# Side-chain replacements in a minibinder against molybdopterin-guanine dinucleotide biosynthesis protein B

The target is molybdopterin-guanine dinucleotide biosynthesis protein B from Alphaproteobacteria.

Target sequence: MRPTPPVIGFAAPSGTGKTTLMAQVIAQLRREGFRIGAIKHGHHPADPDTPGKDTHRFRQAGAKTVLFACPERWFLIQELDPGAEPDLDQQLTLFAHHDLVLVEGYKDDDHPKIAIYREGVTDPDTIKRLTNIIAIATDMPELAIGIEPPPPLLDLNDPQAVSKFICHFTGLIKKIG

Starting binder sequence: MKKRKFLVLVYIRSKDGNVTEMEIDVEEDDDNNKELEELLKKIFKLASKVSGEMMVEITELKD

The predicted pose of the binder on its target:
Amino acid sequence: MRPTPPVIGFAAPSGTGKTTLMAQVIAQLRREGFRIGAIKHGHHPADPDTPGKDTHRFRQAGAKTVLFACPERWFLIQELDPGAEPDLDQQLTLFAHHDLVLVEGYKDDDHPKIAIYREGVTDPDTIKRLTNIIAIATDMPELAIGIEPPPPLLDLNDPQAVSKFICHFTGLIKKIG
Amino acid sequence: MKKRKFLVLVYIRSKDGNVTEMEIDVEEDDDNNKELEELLKKIFKLASKVSGEMMVEITELKD
């Protein structure tokens, strides 16, 4: 059985800067030599293929498989039937060569999570309902919201501090000297 | 000292409207595609169980 990489989640409502912080942390950890995977899961009708592009127009006309290729990238779009959406564990099999996977979404899963609290935006009760909170990234340095034991507080605006916490929590050792 | 690096983006949209985006780092030596081939096999095996649509984008990172 092949071990899956460690997983850390970022959990917050929309509008807290969750995706921005996650992207900054990924970039920081990659600069330190780690292979970082990312998973984002949510319910919305996003389409990565841009409307008006030839690939999108072919898909709207009923093509089930479309390949786009250019000098710097290729992409393949394929309609799939039937089956269920893959769960997080199935997705993680794709990351066997990674040092860490950061996850946005799957808030009900038991993976360790960094919750985000932004003053005036985040409802404290949303954070209290999360399982396995290992830290709170916040703009309020003396935040107290009644979680026992209180998790460590991290500066929401300091991605380097968040990255250092993640390395400490997961035991990652810097690869670039 | 030089390795070829790729970013593989997998996007899955289920018929229920759930969206999953995965960003996967791949590193290869100059003369092989072993990690990328292993990854693509796993992706298509996963795709055989998915209802909806899947997009796979592969971008070589220059560094």

All structures and binding changes described here are computational predictions, not experimental observations.

## 1. Binder positions 12 and 25

Ile12→Gln and Asp25→Ser together are predicted to weaken binding greatly relative to the starting design. Ile12, in the binder's first strand, only grazes target Pro86, while second-strand Asp25 forms a salt bridge with target Arg30. Serine lacks that charge, and glutamine puts a polar group in a hydrophobic position. The variant cannot be placed reliably on the target, so the cause remains uncertain.

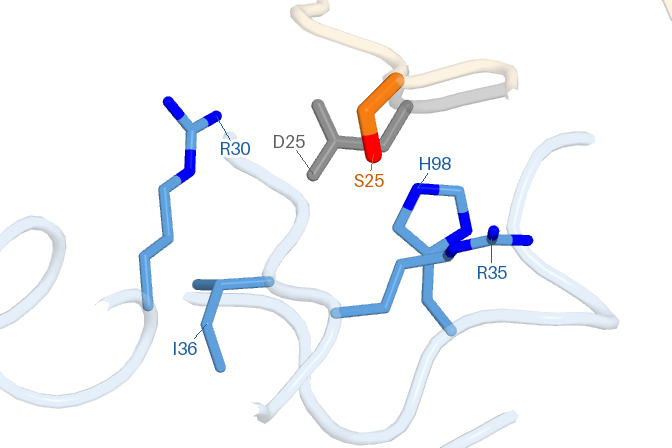
Asp25→Ser near target Arg30, Arg35, Ile36 and His98, with the old side chain gray, the new one orange and target residues blue. In every panel, a dashed line is a polar contact in that particular model; the description keeps to bonds found in a majority of the models.

## 2. Binder positions 21, 35 and 47

Combining Glu21→Pro, Glu35→Met and Ala47→Lys is computed to be highly unfavorable, and yields no dependable binding geometry. Second-strand Glu21 normally pairs its backbone with target Lys40, and proline, lacking an amide hydrogen, could disrupt this pairing. In the binder's helix, methionine cannot reproduce Glu35's salt bridge with target Arg35, and lysine adds bulk and charge near target Leu80.

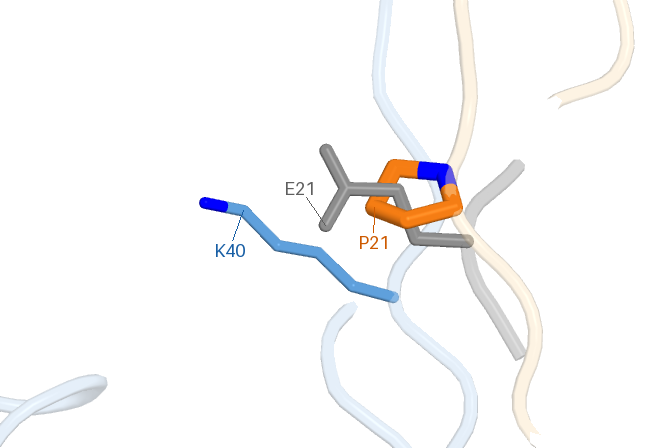
Glu21→Pro beside target Lys40, with the variant overlaid on the earlier design's pose.

## 3. Binder positions 39 and 55

Leu39→Phe with Met55→Leu is predicted to diminish binding. Helix position 39 rests against target Leu94 with either side chain. In the third strand, Leu55 keeps methionine's contacts with target Pro48 and Ile77 but misses Phe75. The shorter, branched side chain may cover this patch less well, although the bulkier Phe39 could also be responsible.

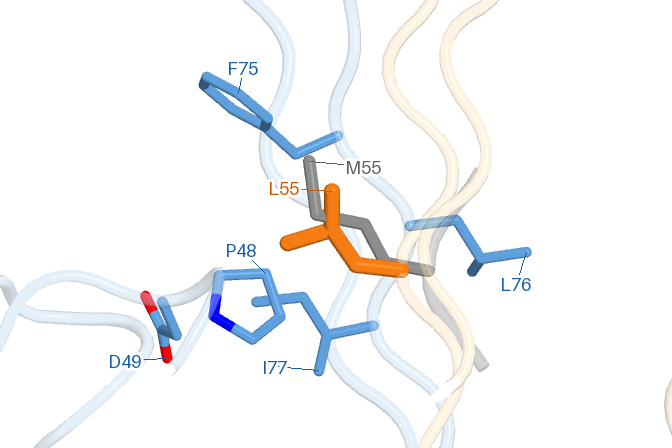
Met55→Leu among target Pro48, Asp49, Phe75, Leu76 and Ile77.

## 4. Binder positions 19, 35 and 52

The replacements Val19→Tyr, Glu35→His and Gly52→Met are predicted to weaken binding. Second-strand Tyr19 adds contacts with target Lys40, Gly42, His43 and His44. However, His35 loses the salt bridge to target Arg35, and loop residue Met52 meets target Glu85 while giving up glycine's backbone hydrogen bond to Leu80. These losses may outweigh the added packing.

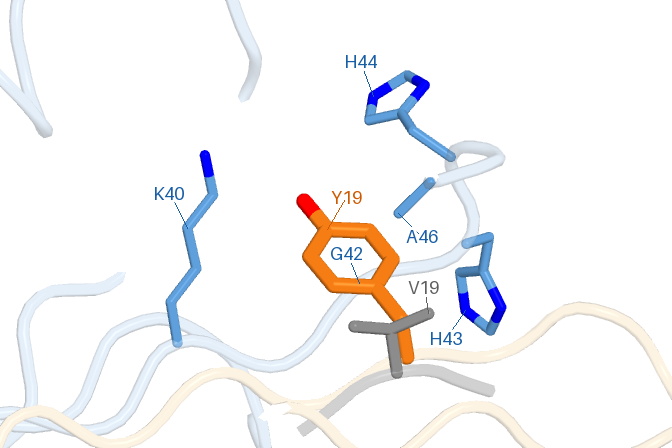
Val19→Tyr alongside target Lys40, Gly42, His43, His44 and Ala46.

## 5. Binder positions 24 and 47

The pair Ile24→Thr and Ala47→Val is computed to be unfavorable, with no well-defined complex. Second-strand Ile24 lies against target Leu94 and Phe95, a hydrophobic surface that probably suits threonine's hydroxyl poorly. Valine also introduces a side chain less suited to a helix than alanine, so either replacement could be responsible.

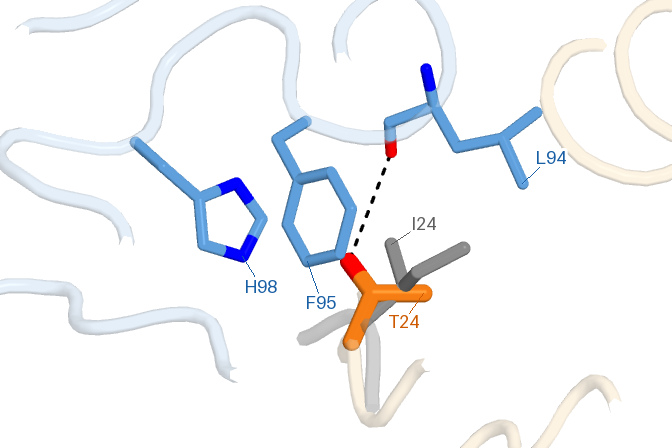
Ile24→Thr next to target Leu94, Phe95 and His98.

## 6. Binder positions 50 and 53

Val50→Ser and Glu53→Arg are jointly predicted to strengthen binding, and this variant replaces the starting design as the running best. Third-strand Glu53 formed a salt bridge with target Arg59. Arg53 instead pairs with target Asp47 and Glu79 and lies along Ile77, which plausibly offsets the like charge of nearby Arg59. In the loop, Ser50 trades valine's packing against target Leu80 and Pro86 for light contact, while neighboring Ser51 gains a hydrogen bond to the target's Gly83 backbone.

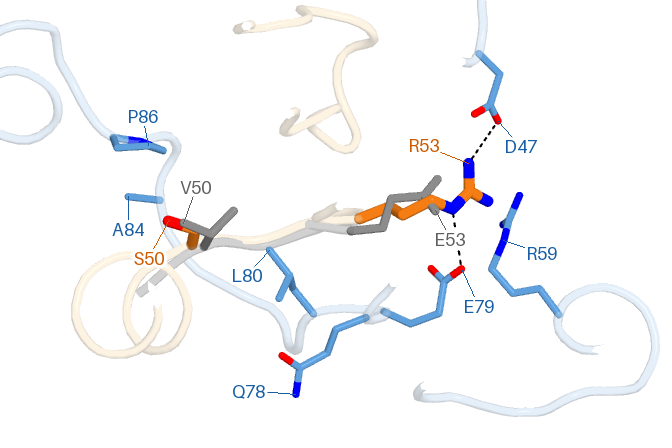
Glu53→Arg and Val50→Ser with target Asp47, Arg59, Gln78, Glu79, Leu80, Ala84 and Pro86.

## 7. Binder position 24

Ile24→Leu leaves predicted binding essentially unchanged, and the running best stands. Both isomers contact target Leu94, Phe95 and His98, suggesting that this surface is indifferent to where the side chain branches.

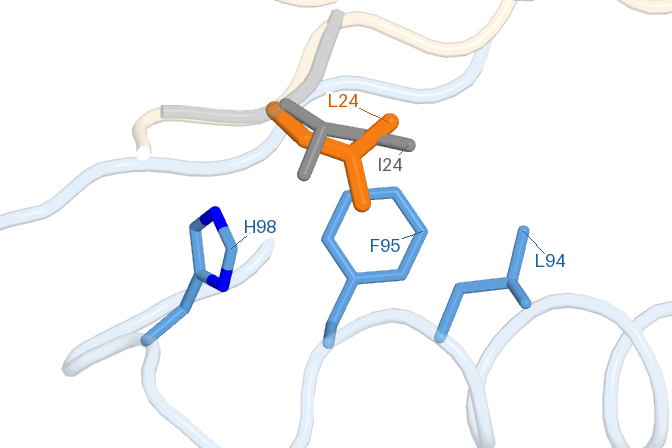
Ile24→Leu against target Leu94, Phe95 and His98.

## 8. Binder positions 17 and 27

Gly17→Ser with Glu27→Gln is computed to be about neutral and is not retained. At opposite ends of the second strand, Ser17 skims target residues 42–44 as glycine did, and Gln27 stays against target Arg35. Binder Asp25 loses its salt bridge to target Arg30 without evident cost, so that pairing may be dispensable.

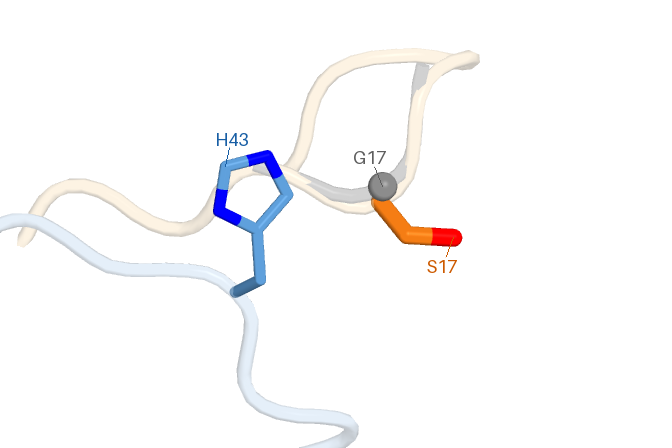
Gly17→Ser near target His43.

## 9. Binder positions 12, 14 and 46

Together, Ile12→Val, Ser14→Thr and Leu46→Val are predicted to diminish binding. In the first strand, position 12 remains marginal to the interface and Thr14 keeps serine's contact with target Glu85. Helix residue Val46 retains target Pro86 but exchanges Gln90 for Leu94. These modest shifts do not clearly explain the result, though the smaller valines may pack less fully.

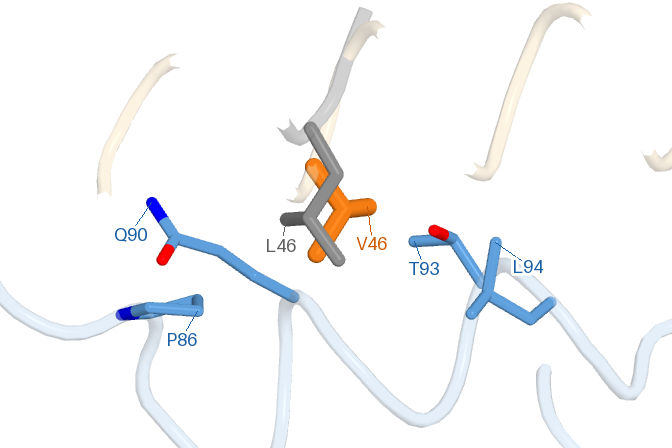
Leu46→Val among target Pro86, Gln90, Thr93 and Leu94.

## 10. Binder positions 27, 35 and 47

The variant carrying Glu27→Tyr, Glu35→Gln and Ala47→Asp is computed to be unfavorable. Tyr27 still lies against target Arg35, but neutral Gln35 forfeits the salt bridge to it and only brushes target His97. Asp47 presses a carboxylate against hydrophobic target Leu80, and binder Lys42 loses its hydrogen bond to the target's Thr93 backbone. Both the removed and the added charge are plausible liabilities.

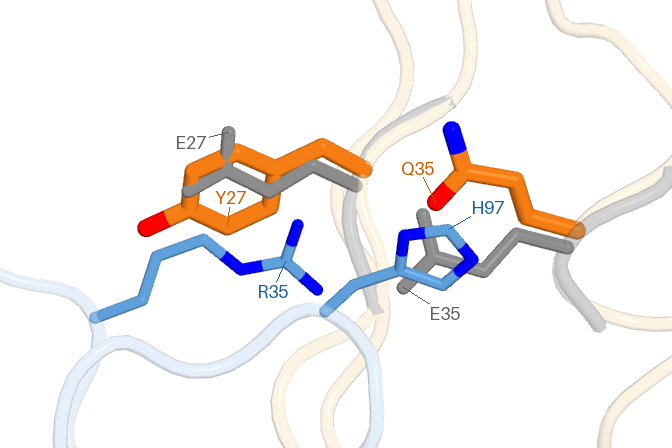
Glu35→Gln and Glu27→Tyr around target Arg35 and His97.

## 11. Binder position 51

Ser51→Asp alone is predicted to boost binding and joins the running best. This loop residue keeps its contacts with target Pro82 and Gly83 and extends them to Ala84. Serine's hydrogen bond to the Gly83 backbone gives way to a backbone-to-backbone bond with Ala84. No salt bridge appears, so aspartate probably helps by seating the two loops together more closely.

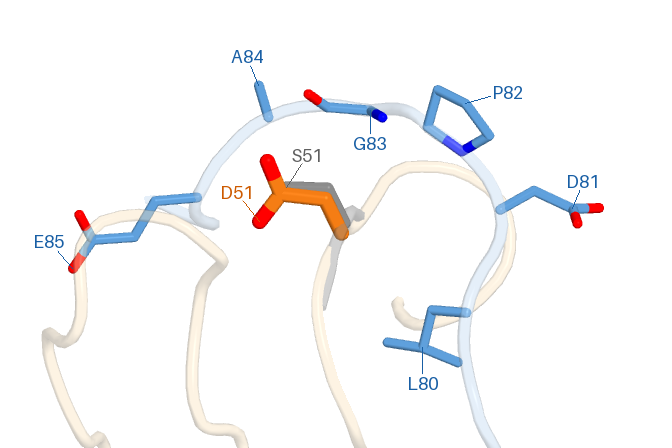
Ser51→Asp beside the target loop from Leu80 to Glu85.

## 12. Binder positions 11 and 16

Tyr11→Leu combined with Asp16→Ser is predicted to strengthen binding, and both are carried forward. First-strand Leu11 preserves tyrosine's contact with target Pro48. In the following loop, Asp16 held a negative charge close to target Glu85, whereas Ser16 forms a hydrogen bond with it. Exchanging repulsion for a hydrogen bond is the likelier explanation, but neither replacement is tested alone.

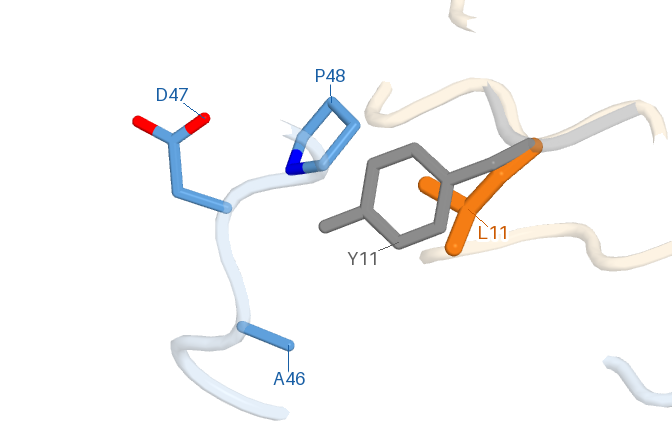
Tyr11→Leu near target Ala46, Asp47 and Pro48.

## 13. Binder position 24

Ile24→Val makes no appreciable difference to predicted binding, so isoleucine stays. Valine no longer reaches target Leu94 but keeps Phe95 and His98. Because valine resembles threonine in shape, the decline in variant 5 probably reflects polarity or the accompanying Ala47→Val rather than reduced size.

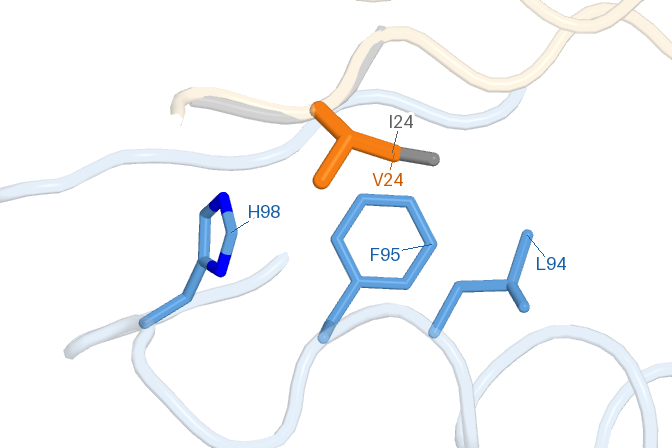
Ile24→Val facing target Leu94, Phe95 and His98.

## 14. Binder position 24

Ile24→Phe is computed to be roughly neutral, leaving the running best unchanged. The ring contacts target Leu94, Phe95 and His98, as isoleucine does. Binder Met22 and Leu39 lose touch with target Leu94 while binder Lys42 gains it, so the extra bulk seems to redistribute packing without improving it.

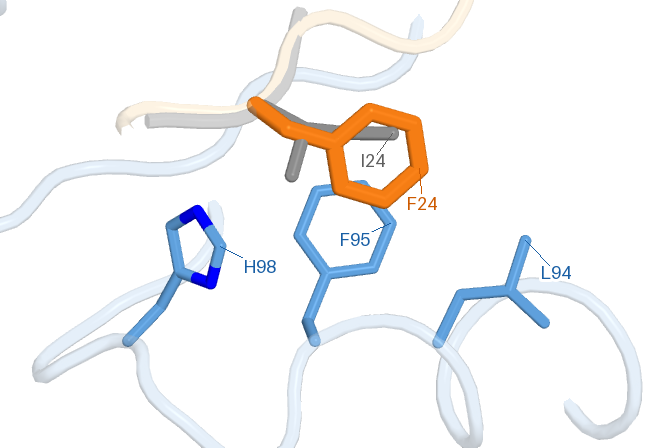
Ile24→Phe with target Leu94, Phe95 and His98.

## 15. Binder positions 49 and 50

Lys49→Glu and Ser50→Lys are predicted to diminish binding sharply. At the end of the helix, Glu49 loses lysine's backbone hydrogen bond to target Ala84, while Lys50 settles against target Pro86. Binder Asp51 also shifts its backbone bond from target Ala84 to Asp81. The long side chain at position 50, the charge reversal at 49, or both may disturb the fit between the loops.

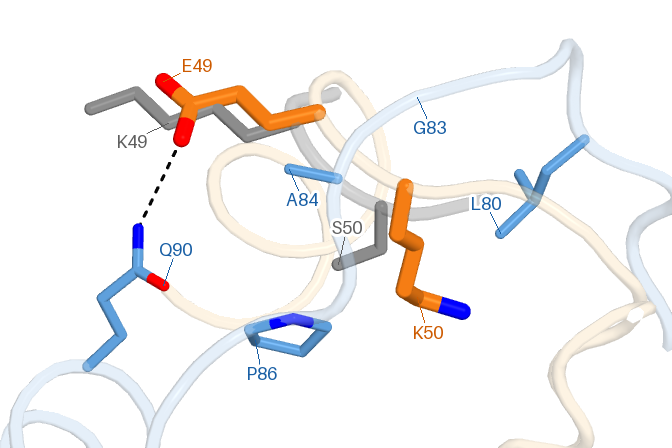
Ser50→Lys and Lys49→Glu near target Leu80, Gly83, Ala84, Pro86 and Gln90.

## 16. Binder positions 38 and 52

Introducing Glu38→Pro and Gly52→Leu is computed to be strongly unfavorable. Pro38 removes a hydrogen bond to target His97 and is likely to distort the binder's helix. Leu52 contacts target Glu85 and Pro86 but loses the backbone bond to Leu80, and binder Ser16 no longer bonds with target Glu85.

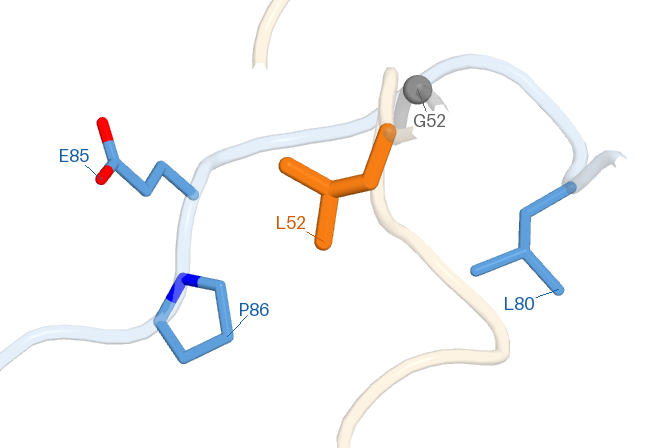
Gly52→Leu among target Leu80, Glu85 and Pro86.

## 17. Binder positions 52 and 55

Gly52→Ile with Met55→Leu is predicted to weaken binding substantially. Leu55 keeps its contact with target Ile77, and Ile52 retains the backbone bond to target Leu80, so loss of that bond cannot explain every decline involving position 52. Here binder Ser16 and Asn18 lose their hydrogen bonds to target Glu85. A binder residue loses its bond to Glu85 with methionine and leucine at position 52 as well, suggesting that bulk there crowds the target loop.

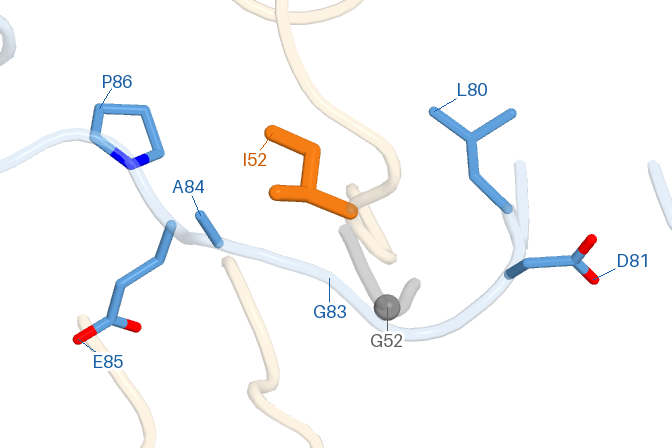
Gly52→Ile near target Leu80, Asp81, Gly83, Ala84, Glu85 and Pro86, with the old binder overlaid on the new pose.

## 18. Binder positions 23, 34 and 58

The combination of Glu23→Phe, Lys34→Glu and Ile58→Val is predicted to boost binding and becomes the running best. Second-strand Phe23 keeps the backbone pairing with target Ala38 and adds nonpolar contact with it. Helix position 34 has no lasting target contact either way, and third-strand Val58 preserves isoleucine's interactions with target Trp74. Binder Arg13 and Glu27 gain salt bridges to target Asp47 and Arg35, respectively. The added packing and ion pairs may both help, but individual contributions are unresolved.

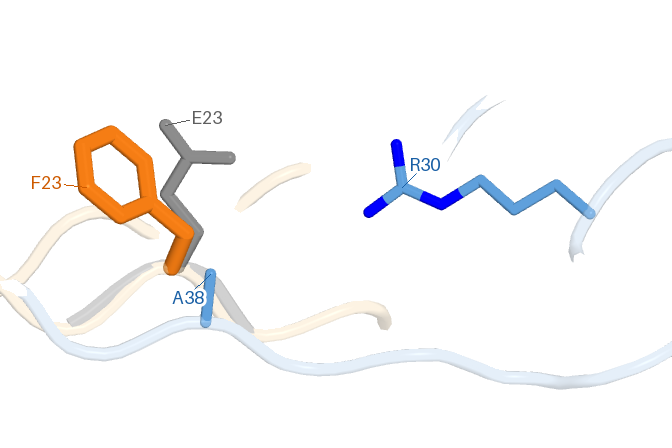
Glu23→Phe near target Arg30 and Ala38.

## 19. Binder positions 11 and 21

Leu11→Met and Glu21→Gln have little effect on predicted binding and are not adopted. Met11 still contacts target Pro48, and Gln21 maintains the backbone bond to target Lys40. Alongside the proline result in variant 2, this suggests that position 21 contributes more through its backbone than its charge.

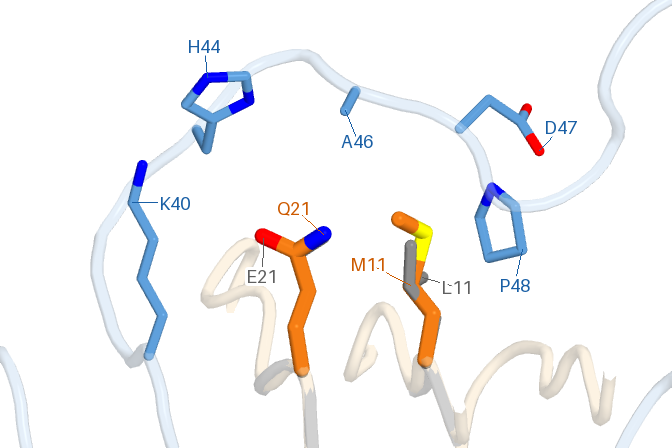
Glu21→Gln and Leu11→Met with target Lys40, His44, Ala46, Asp47 and Pro48.

## The final design

Variant 18 is the best overall, carrying Tyr11→Leu, Asp16→Ser, Glu23→Phe, Lys34→Glu, Val50→Ser, Ser51→Asp, Glu53→Arg and Ile58→Val. It is predicted to bind much more strongly than the starting design, and its interface is modelled with confidence.

Final binder sequence: MKKRKFLVLVLIRSKSGNVTEMFIDVEEDDDNNEELEELLKKIFKLASKSDGRMMVEVTELKD

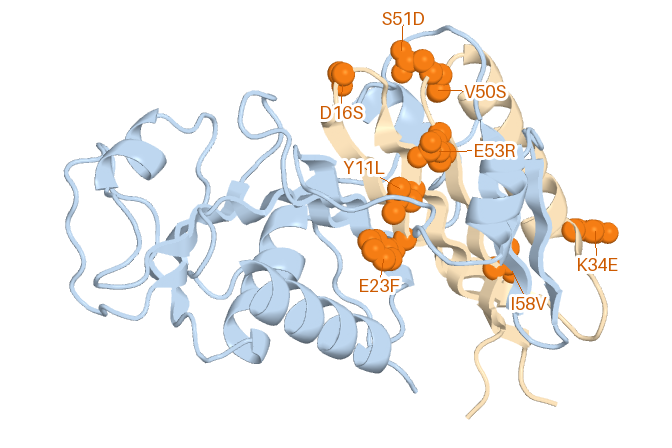
The final complex, with the target pale blue, the binder pale orange and side chains that differ from the start shown as orange spheres.

## What the predictions favor

The predictions favor a binder that pairs its backbone with two target strands: binder positions 19, 21 and 23 with target Gly42, Lys40 and Ala38, and binder positions 54, 56 and 58 with target Gln78, Leu76 and Trp74. Hydrophobic side chains at binder positions 22, 24, 39 and 43 cover the patch around target Leu94 and Phe95, with position 24 accepting sizes from valine to phenylalanine. The best design also places leucine at 11 against target Pro48, phenylalanine at 23 against Ala38, leucine at 46 against Pro86 and methionine at 55 against Ile77.

Among polar binder residues, the favored pattern is arginine at 53 for target Asp47 and Glu79, glutamate at 35 for target Arg35, and a neutral hydrogen-bond donor at 16 for target Glu85. The target loop spanning residues 80–86 is best matched by binder Lys49, Ser50, Asp51 and Gly52. Only the benefit of Asp51 is shown in isolation.

The predictions argue against proline in the paired strand or helix, bulky residues at 50 or 52, a polar residue at 24, and loss of the charge at 35. Every variant altering Ile12, Ala47 or Met55 is also computed to be unfavorable. All of these cautions come from combined replacements and remain inferences.